# Minibinder interactions with a bacterial Appr-1-p processing protein

A tryptophan lies midway along a β-strand of the target, a bacterial Appr-1-p processing protein, with helices on either side. The starting design, a 63-residue minibinder, pairs its second strand with this strand, while its helix and third strand meet the flanking surfaces.

Target sequence: MIKEALVGNIAFSKADAIVQGIAPDEDFSEGVALAVSQKHPGIIEDFAQFRAAAPPLPGSLWAWRNGAGPRVVSLFIRAAAPDHHGKARVEWVDQALAQLRELALRENFRSLALPKIGTGAGDLDWRDVKPLIQKHLGDLPAKVFLYTIFNPLIAGVEE

Starting binder sequence: MIRTLRLRASEGSSERIRRRRLRDAIARAEALASDDDSYGIYIRAVRDANGRTGYELRFLRRR

Here is the predicted structure of the unmutated complex.
């Protein structure tokens, strides 16, 4: 079940998994990624170590956790670019969401929080992304909280 | 430390069976993990030479 139109800072979500769309060269300097790294600063060094071994490829995901915290699931849906503003592709979103679905089923996530992935710096049209979210996540037993407006100062209402 | 596990598509497998194998691989990765530090699981779909879908998983552990 997808609950739409949440407003707030997704990093404050109480969901079992917090999802973000990033590029292989993500530096956590702005947007959702910044908010996530401020809440979970250990992700920055762990990502640096992870990508130093081999860069992640588009259409894949990286599910991170520190201790008892939530899974932070990074979907690699934007290209690397010199200014860290690489564009996203719907094919990569589709591939990554399929893998997110399987992870959610295996880890028995009861809830997930997603932003409008790929529509910021990735430059995708939400009308192309939202159907992919519904396709892969719409029939999960989990509650899916869809954060459509980012506000770094408030928590979303996740009833 | 990062460890890599590759799961090849099974012969004659349906998409349902391949997805189950991914879930089993995630479970195996979690069983090898320690609870004392952060962990990352990387998942990538990989096509084999016959066009069947397998998976590459990488696991990040802090000692």
């Amino acid at each position: 079940m997808i609950k739409e139109a949440l407003v707030g800072n997704i990093a404050f979500s109480k969901a079992d998994a917090i999802v973000q769309g990033i590029a292989p060269d993500e530096d956590f300097s702005e947007g959702v990624a910044l908010a996530v790294s401020q809440k979970h600063p250990g992700i920055i060094e762990d990502f640096a170590q992870f990508r130093a071994a081999a860069p992640p490829l588009p259409g894949s995901l990286w599910a991170w956790r520190n201790g008892a915290g939530p899974r932070v699931v990074s979907l690699f849906i934007r290209a690397a670019a010199p200014d860290h503003h690489g564009k996203a592709r719907v094919e990569w979103v589709d591939q990554a969401l399929a893998q997110l679905r399987e992870l959610a089923l295996r880890e028995n996530f009861r809830s997930l929080a997603l932003p409008k992935i790929g529509t910021g710096a990735g430059d995708l049209d939400w009308r192309d992304v939202k159907p992919l979210i519904q396709k892969h996540l719409g029939d999960l037993p989990a509650k899916v909280f869809l954060y459509t407006i980012f506000n770094p100062l408030i928590a979303g209402v996740e009833e | 430390m990062i460890r890599t596990l590759r799961l090849r598509a099974s012969e004659g497998s349906s998409e349902r069976i391949r997805r189950r194998r991914l879930r089993d691989a995630i479970a195996r990765a979690e069983a090898l993990a320690s609870d004392d530090d952060s962990y990352g699981i990387y998942i990538r779909a990989v096509r084999d030479a016959n066009g069947r879908t397998g998976y590459e998983l990488r696991f990040l552990r802090r000692r």

All structures and effects on binding are computed rather than measured. Mutations are made in the binder, and each variant is built from and compared with the working design, the best one up to that point.

## The paired strand and flanking helix

With phenylalanine in place of Gly40, tyrosine in place of Ile43 and methionine in place of Arg44, predicted affinity declines relative to the starting design. Ile43 originally shares a backbone hydrogen bond with target Leu61, Arg44 rests against target Leu57 and Ser60, and Gly40 grazes the target strand. The variant cannot be placed reliably, though added bulk may crowd the pairing.

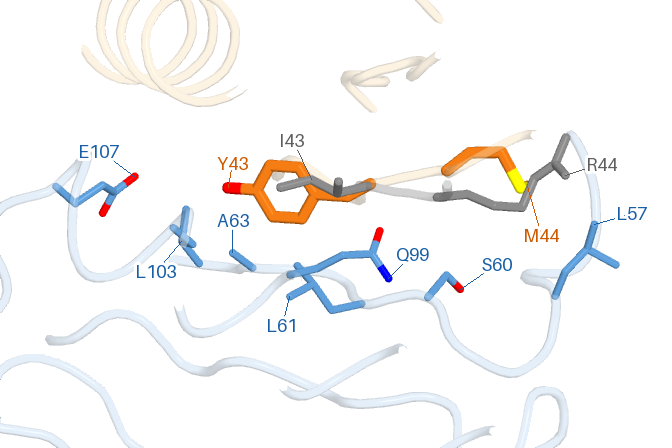
Tyr43 and Met44 are overlaid on the earlier pose near target Leu57, Leu61 and Gln99, with old side chains gray, new ones orange and target residues blue. The close-ups each come from a single predicted structure, whose polar contacts are dashed; the discussion ignores those that don't recur across predictions.

A binder with methionine in place of Leu22, glutamine in place of Arg23, phenylalanine in place of Tyr39 and leucine in place of Arg58 is expected to bind less avidly. Its pose is uncertain. Removing the arginines may matter, since Arg23 forms a salt bridge with target Glu102 and Arg58 hydrogen-bonds to the backbone of target Ala54.

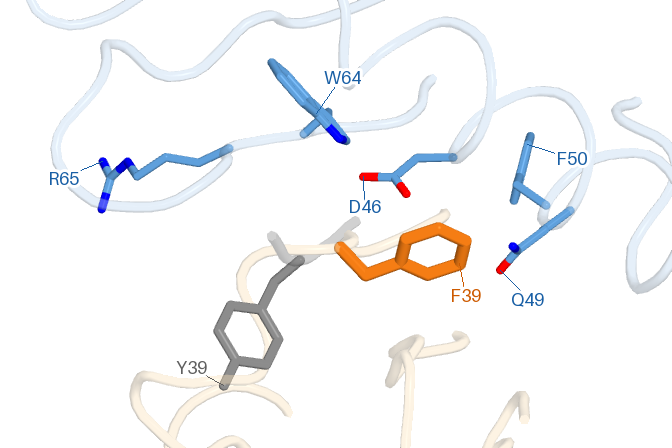
Phenylalanine replaces Tyr39, shown with target Trp64 and Arg65.

With alanine in place of Leu22, glutamine in place of Ala27, valine in place of Tyr39 and arginine in place of Tyr42, modelled binding is worse. Tyr42 normally nestles among target Phe50, Pro56, Trp62 and Phe76, a nonpolar patch that probably accommodates a charge poorly. No dependable pose emerges to test this reading.

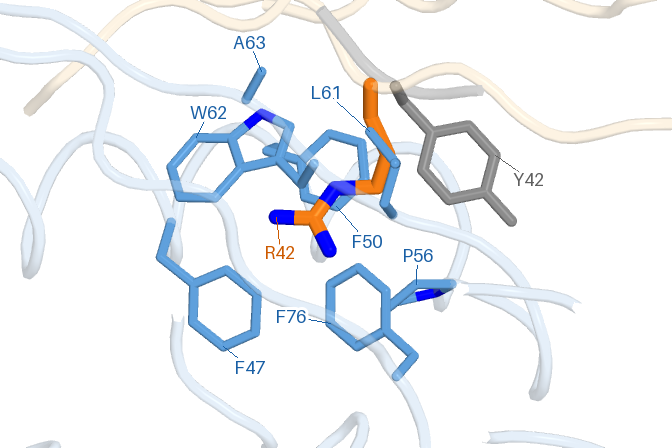
Arginine replaces Tyr42, overlaid on the earlier pose near target Phe50, Pro56 and Phe76.

The next variant, with tryptophan in place of Arg23, leucine in place of Ile26, glutamine in place of Ala27 and tyrosine in place of Ile43, is a predicted regression. The original helix residues all lie against target Arg106, and Arg23 also pairs with target Glu102. Reshaping this face could spoil the fit, but the new contacts are unresolved.

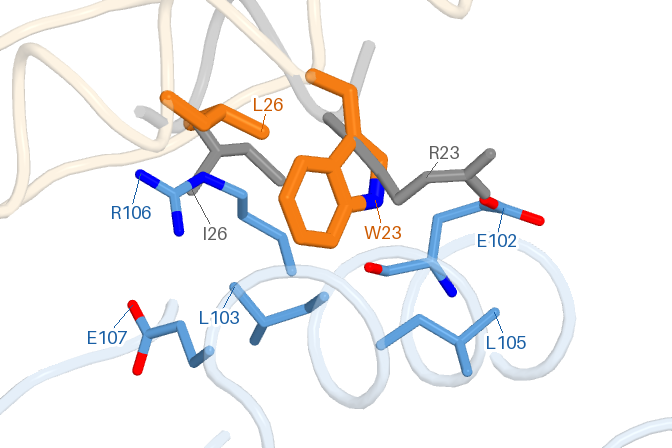
Trp23 and Leu26 are overlaid on the earlier pose beside target Glu102, Leu103 and Arg106.

Evaluated together, glutamate in place of Arg19, valine in place of Glu30, threonine in place of Ile41 and phenylalanine in place of Arg62 hurt predicted binding. Arg19, Glu30 and Arg62 form salt bridges with target Glu102, Arg71 and Asp46, respectively. Reversing or removing those charges plausibly costs attraction, although the variant has no trustworthy pose.

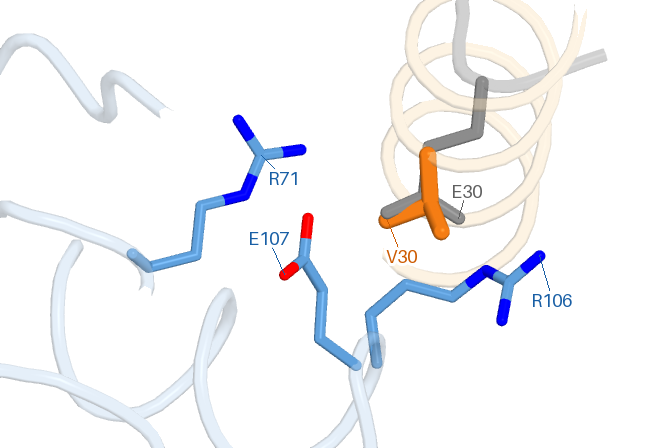
Valine replaces Glu30, overlaid on the earlier pose near target Arg71 and Glu107.

Computed affinity also declines with glutamate in place of Ile26, glutamine in place of Glu30 and lysine in place of Arg58. The new geometry is uncertain. Ile26 covers target Leu103, where a carboxylate would probably be costly to bury, and neutral Gln30 cannot keep the salt bridge to target Arg71.

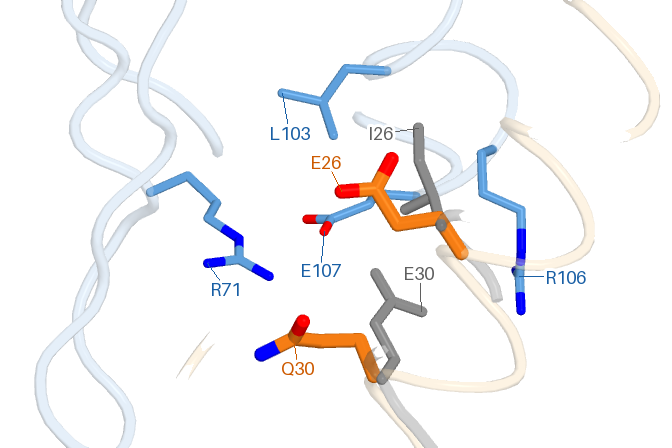
Gln30 and Glu26 are overlaid on the earlier pose near target Arg71, Leu103 and Arg106.

## The third strand and neighbouring positions

The binder with asparagine in place of Leu60 is predicted to bind far more avidly, and becomes the working design. Leucine only brushes target Asp46, Gln49 and Trp62. Asparagine hydrogen-bonds to the target's Asp46 backbone, Gln49 and Trp62, and rests on its Phe50. An amide both donates and accepts hydrogen bonds, which probably suits this partly polar site. Backbone hydrogen bonds also appear from binder Asp37 to target Gly67 and from binder Arg61 to target Gln49.

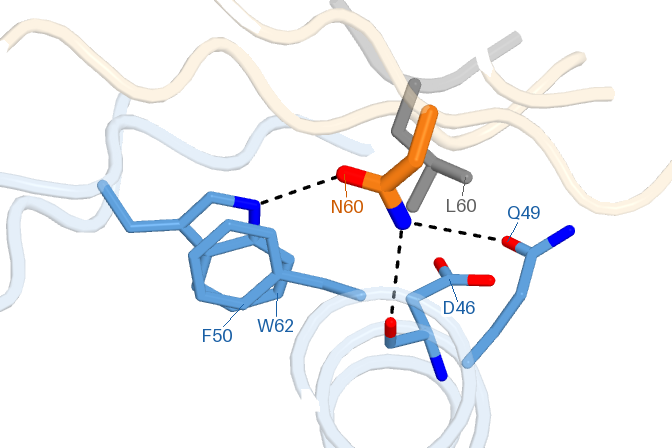
Asparagine replaces Leu60 among target Asp46, Gln49, Phe50 and Trp62.

With valine in place of Ser38, histidine in place of Tyr39, phenylalanine in place of Tyr42 and glutamine in place of Arg61, modelled binding is far worse. Ser38, Tyr39 and Tyr42 hydrogen-bond to target Asp46, Arg71 and Ser60, respectively. Losing their hydroxyls together is a likely cause, though no reliable pose is available.

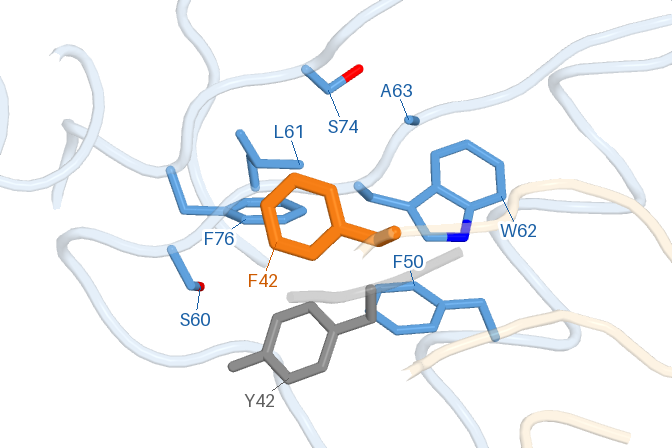
Phenylalanine replaces Tyr42, overlaid on the earlier pose near target Phe50, Ser60 and Phe76.

Combining lysine in place of Arg19, threonine in place of Asp37 and proline in place of Ala45 gives a predicted improvement, and all three are carried forward. Lys19 forms a salt bridge with target Glu102, which Arg19 by this stage only skims. Pro45 settles against target Ser60 and Gln99, where alanine makes little contact. These gains may outweigh the loss of the backbone bond between binder position 37 and target Gly67, but no mutation is isolated.

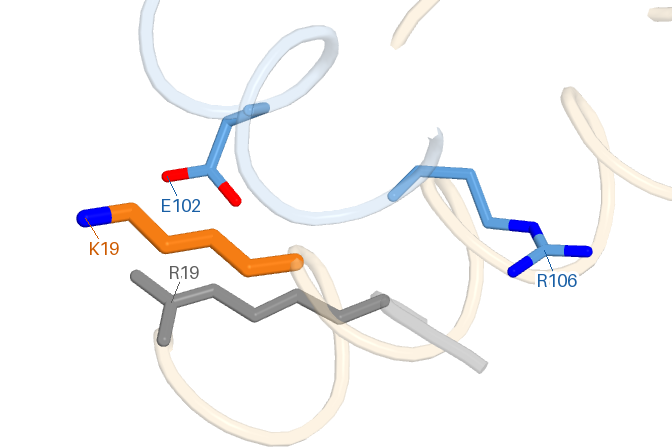
Lysine replaces Arg19 beside target Glu102 and Arg106.

Evaluated alone, aspartate in place of Glu56 hurts predicted binding. Neither residue at this third-strand position touches the target consistently, so the contacts do not explain the result.

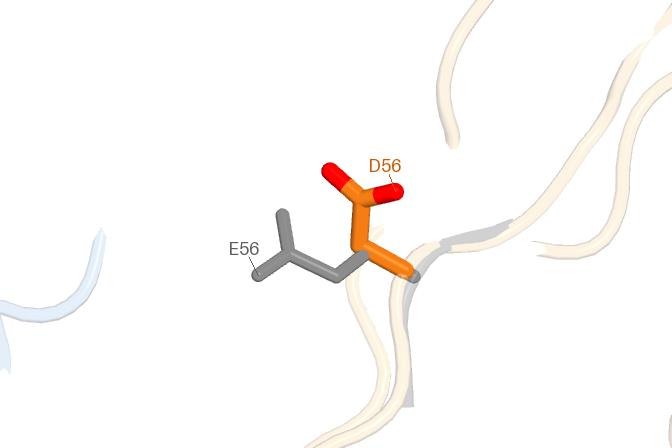
Aspartate replaces Glu56, with no target residue close enough to draw.

## Loops and charged margins

Computed affinity falls sharply with glycine in place of Lys19, threonine in place of Ser38, proline in place of Ile41 and lysine in place of Arg62. Ile41 pairs through its backbone with target Ala63, and proline lacks the amide hydrogen used in strand pairing. Glycine also removes the salt bridge to target Glu102. Either could contribute, but the variant cannot be positioned with confidence.

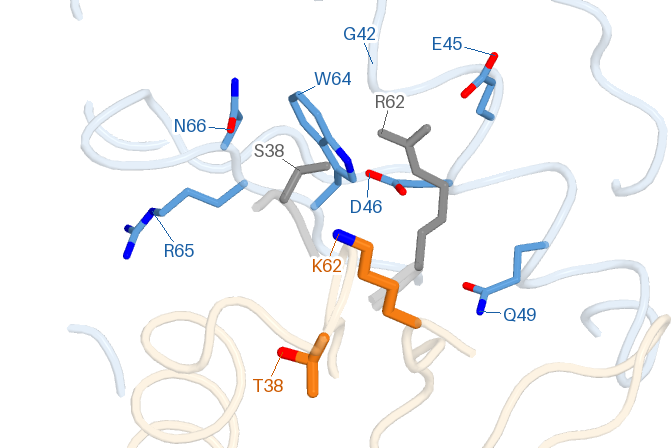
Lys62 and Thr38 are overlaid on the earlier pose near target Glu45, Asp46 and Trp64.

A binder with serine in place of Ala27, glutamate in place of Asp35, aspartate in place of Ser38 and valine in place of Tyr55 is expected to bind far less avidly. Ser38 hydrogen-bonds to target Asp46, so aspartate would bring like charges together. Without a settled pose, that repulsion remains an inference.

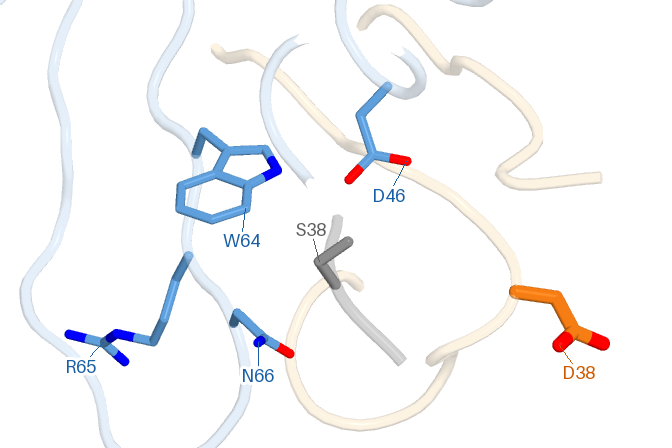
Aspartate replaces Ser38, overlaid on the earlier pose near target Asp46, Trp64 and Asn66.

With aspartate in place of Glu30 alone, modelled binding is far worse. The shorter helix residue keeps the salt bridge to target Arg71 and remains near the like charge of target Glu107. Elsewhere, binder Arg23 leaves target Leu105, and binder Arg58 loses its hydrogen bond to the backbone of target Phe50. These small shifts do not readily explain so large a decline.

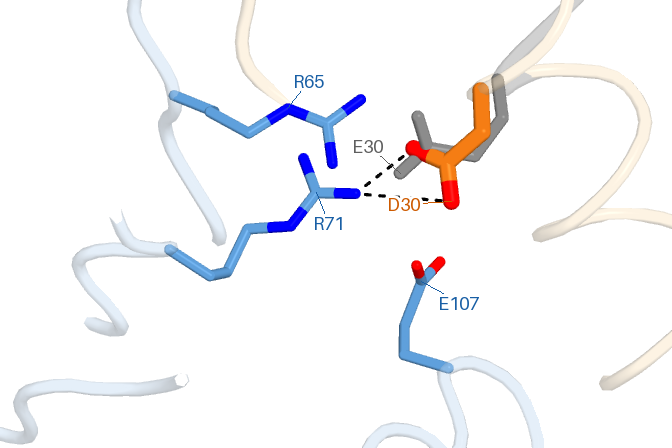
Aspartate replaces Glu30 near target Arg65, Arg71 and Glu107.

## The aromatic patch and its surroundings

The variant with serine in place of Asp35, phenylalanine in place of Tyr42 and phenylalanine in place of Arg58 is a large predicted regression. Phe42 still occupies the aromatic patch but loses the hydrogen bonds to the target's Ser60 and Leu57 backbone. Phe58 touches target Ala54 without arginine's bonds to the target backbone, while Ser35 remains peripheral. Nonpolar packing appears to be a poor substitute for these polar interactions.

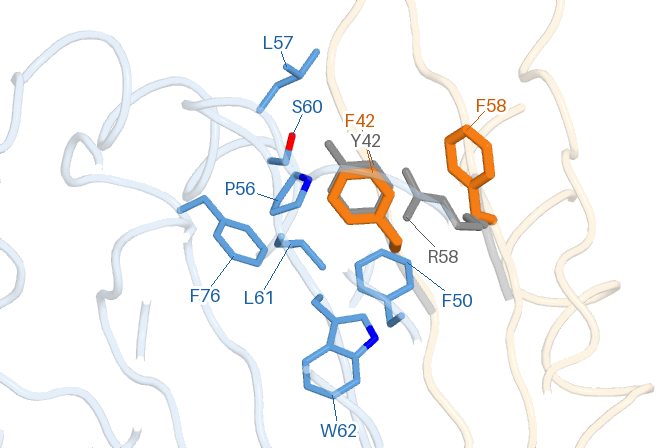
Phenylalanines replace Tyr42 and Arg58 near target Phe50, Leu57 and Ser60.

On its own, alanine in place of Asp36 hurts computed binding. Neither loop residue holds a steady contact, and binder Thr37 even gains a backbone bond to target Gly67, so the interface offers no explanation.

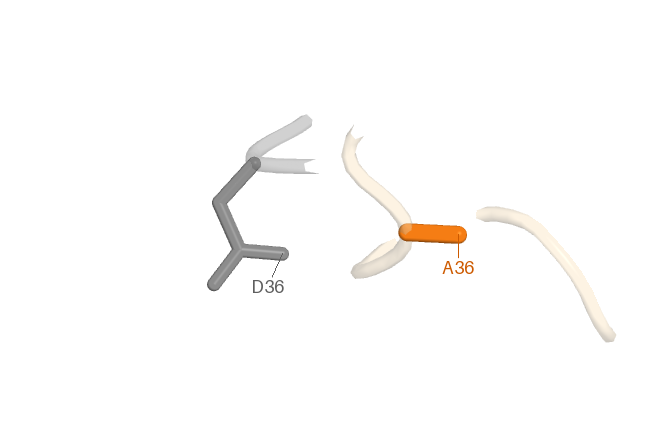
Alanine replaces Asp36, with the old binder overlaid on the new pose and no target residue close enough to draw.

Predicted affinity drops steeply with phenylalanine in place of Ile2, valine in place of Ala27, glutamine in place of Asn60 and lysine in place of Arg61. Gln60 touches target Gln49 and Phe50 but makes none of asparagine's hydrogen bonds, suggesting that the amide's reach matters. Lys61 also loses the backbone bond to target Gln49. New packing of Phe2 on target Ala53 evidently does not compensate.

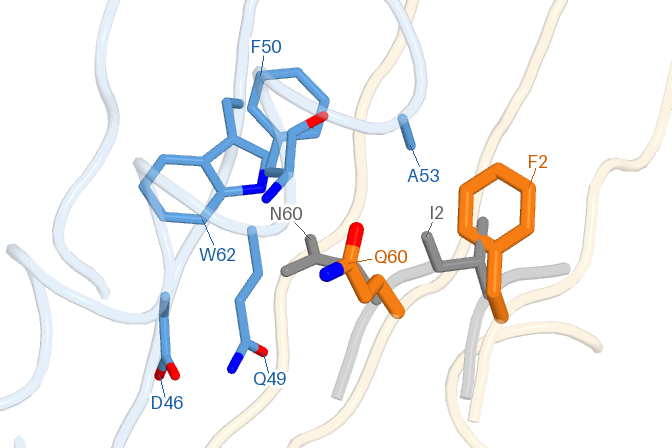
The new Gln60 and Phe2 are shown with target Gln49, Phe50, Ala53 and Trp62.

The binder with valine in place of Ile17, arginine in place of Lys19, alanine in place of Pro45 and leucine in place of Asn60 is expected to bind far less avidly. Leu60 lies against target Asp46, Gln49 and Phe50 without hydrogen bonding, Arg19 lacks the salt bridge to target Glu102, and Ala45 loses contact with target Ser60. Undoing these earlier gains probably explains the decline.

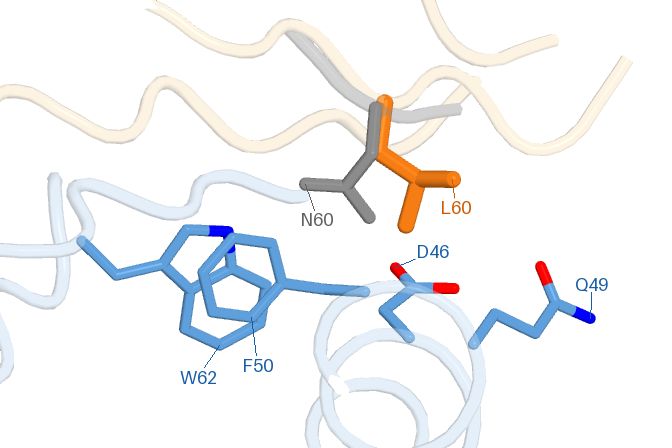
Leucine replaces Asn60 among target Asp46, Gln49, Phe50 and Trp62.

With tryptophan in place of Leu5, aspartate in place of Glu30, glutamate in place of Ala49 and leucine in place of Phe59, modelled binding is better, and all four are kept. Only Asp30 steadily contacts the target, retaining the salt bridge to its Arg71. Elsewhere, binder Tyr55 meets target Gln99 and binder Arg62 bonds to the backbone of target Gly42, while binder Lys19 loses its salt bridge. Because Asp30 alone is strongly unfavorable in the predictions, the accompanying mutations may compensate by adjusting the binder's fold or seating.

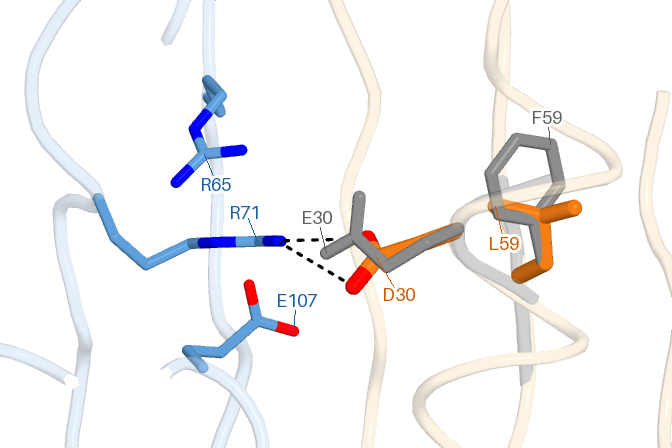
The new Asp30 and Leu59 are shown with target Arg65, Arg71 and Glu107.

## The complete interface

This last variant is the best overall, with a confidently modelled interface and far better predicted binding than the starting design. Its new residues are Trp5, Lys19, Asp30, Thr37, Pro45, Glu49, Leu59 and Asn60.

Final binder sequence: MIRTWRLRASEGSSERIRKRRLRDAIARADALASDDTSYGIYIRPVRDENGRTGYELRLNRRR

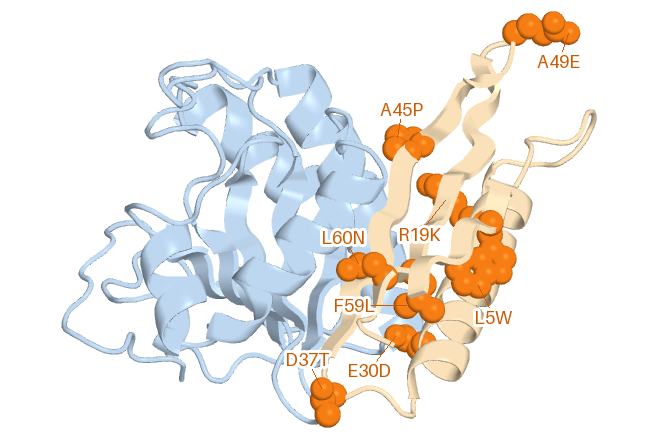
The final complex shows the target in pale blue and the binder in pale orange, with side chains that differ from the start as orange spheres.

The predictions favor a binder strand whose positions 39, 41 and 43 pair with the backbone of target Arg65, Ala63 and Leu61, supported by side chains that both pack and hydrogen-bond. The clearest preference is asparagine at binder position 60, beside target Trp62. Combined mutations suggest, less directly, a small hydroxyl-bearing residue at binder position 38, tyrosine at 42 and arginine at 58.

Along the margins, the favored binder has positive charge at position 23 near target Glu102 and at 62 near target Glu45 and Asp46. It places a nonpolar residue at 26 over target Leu103 and an acid at 30 beside target Arg71, with aspartate tolerated only alongside other mutations.

The predictions disfavor variants that put proline or extra bulk in the middle of the paired strand, charge in the aromatic patch, an acid beside target Asp46, or nonpolar groups where hydrogen bonds form. They also caution against treating positions outside the interface, such as binder Asp36 and Glu56, as free to change.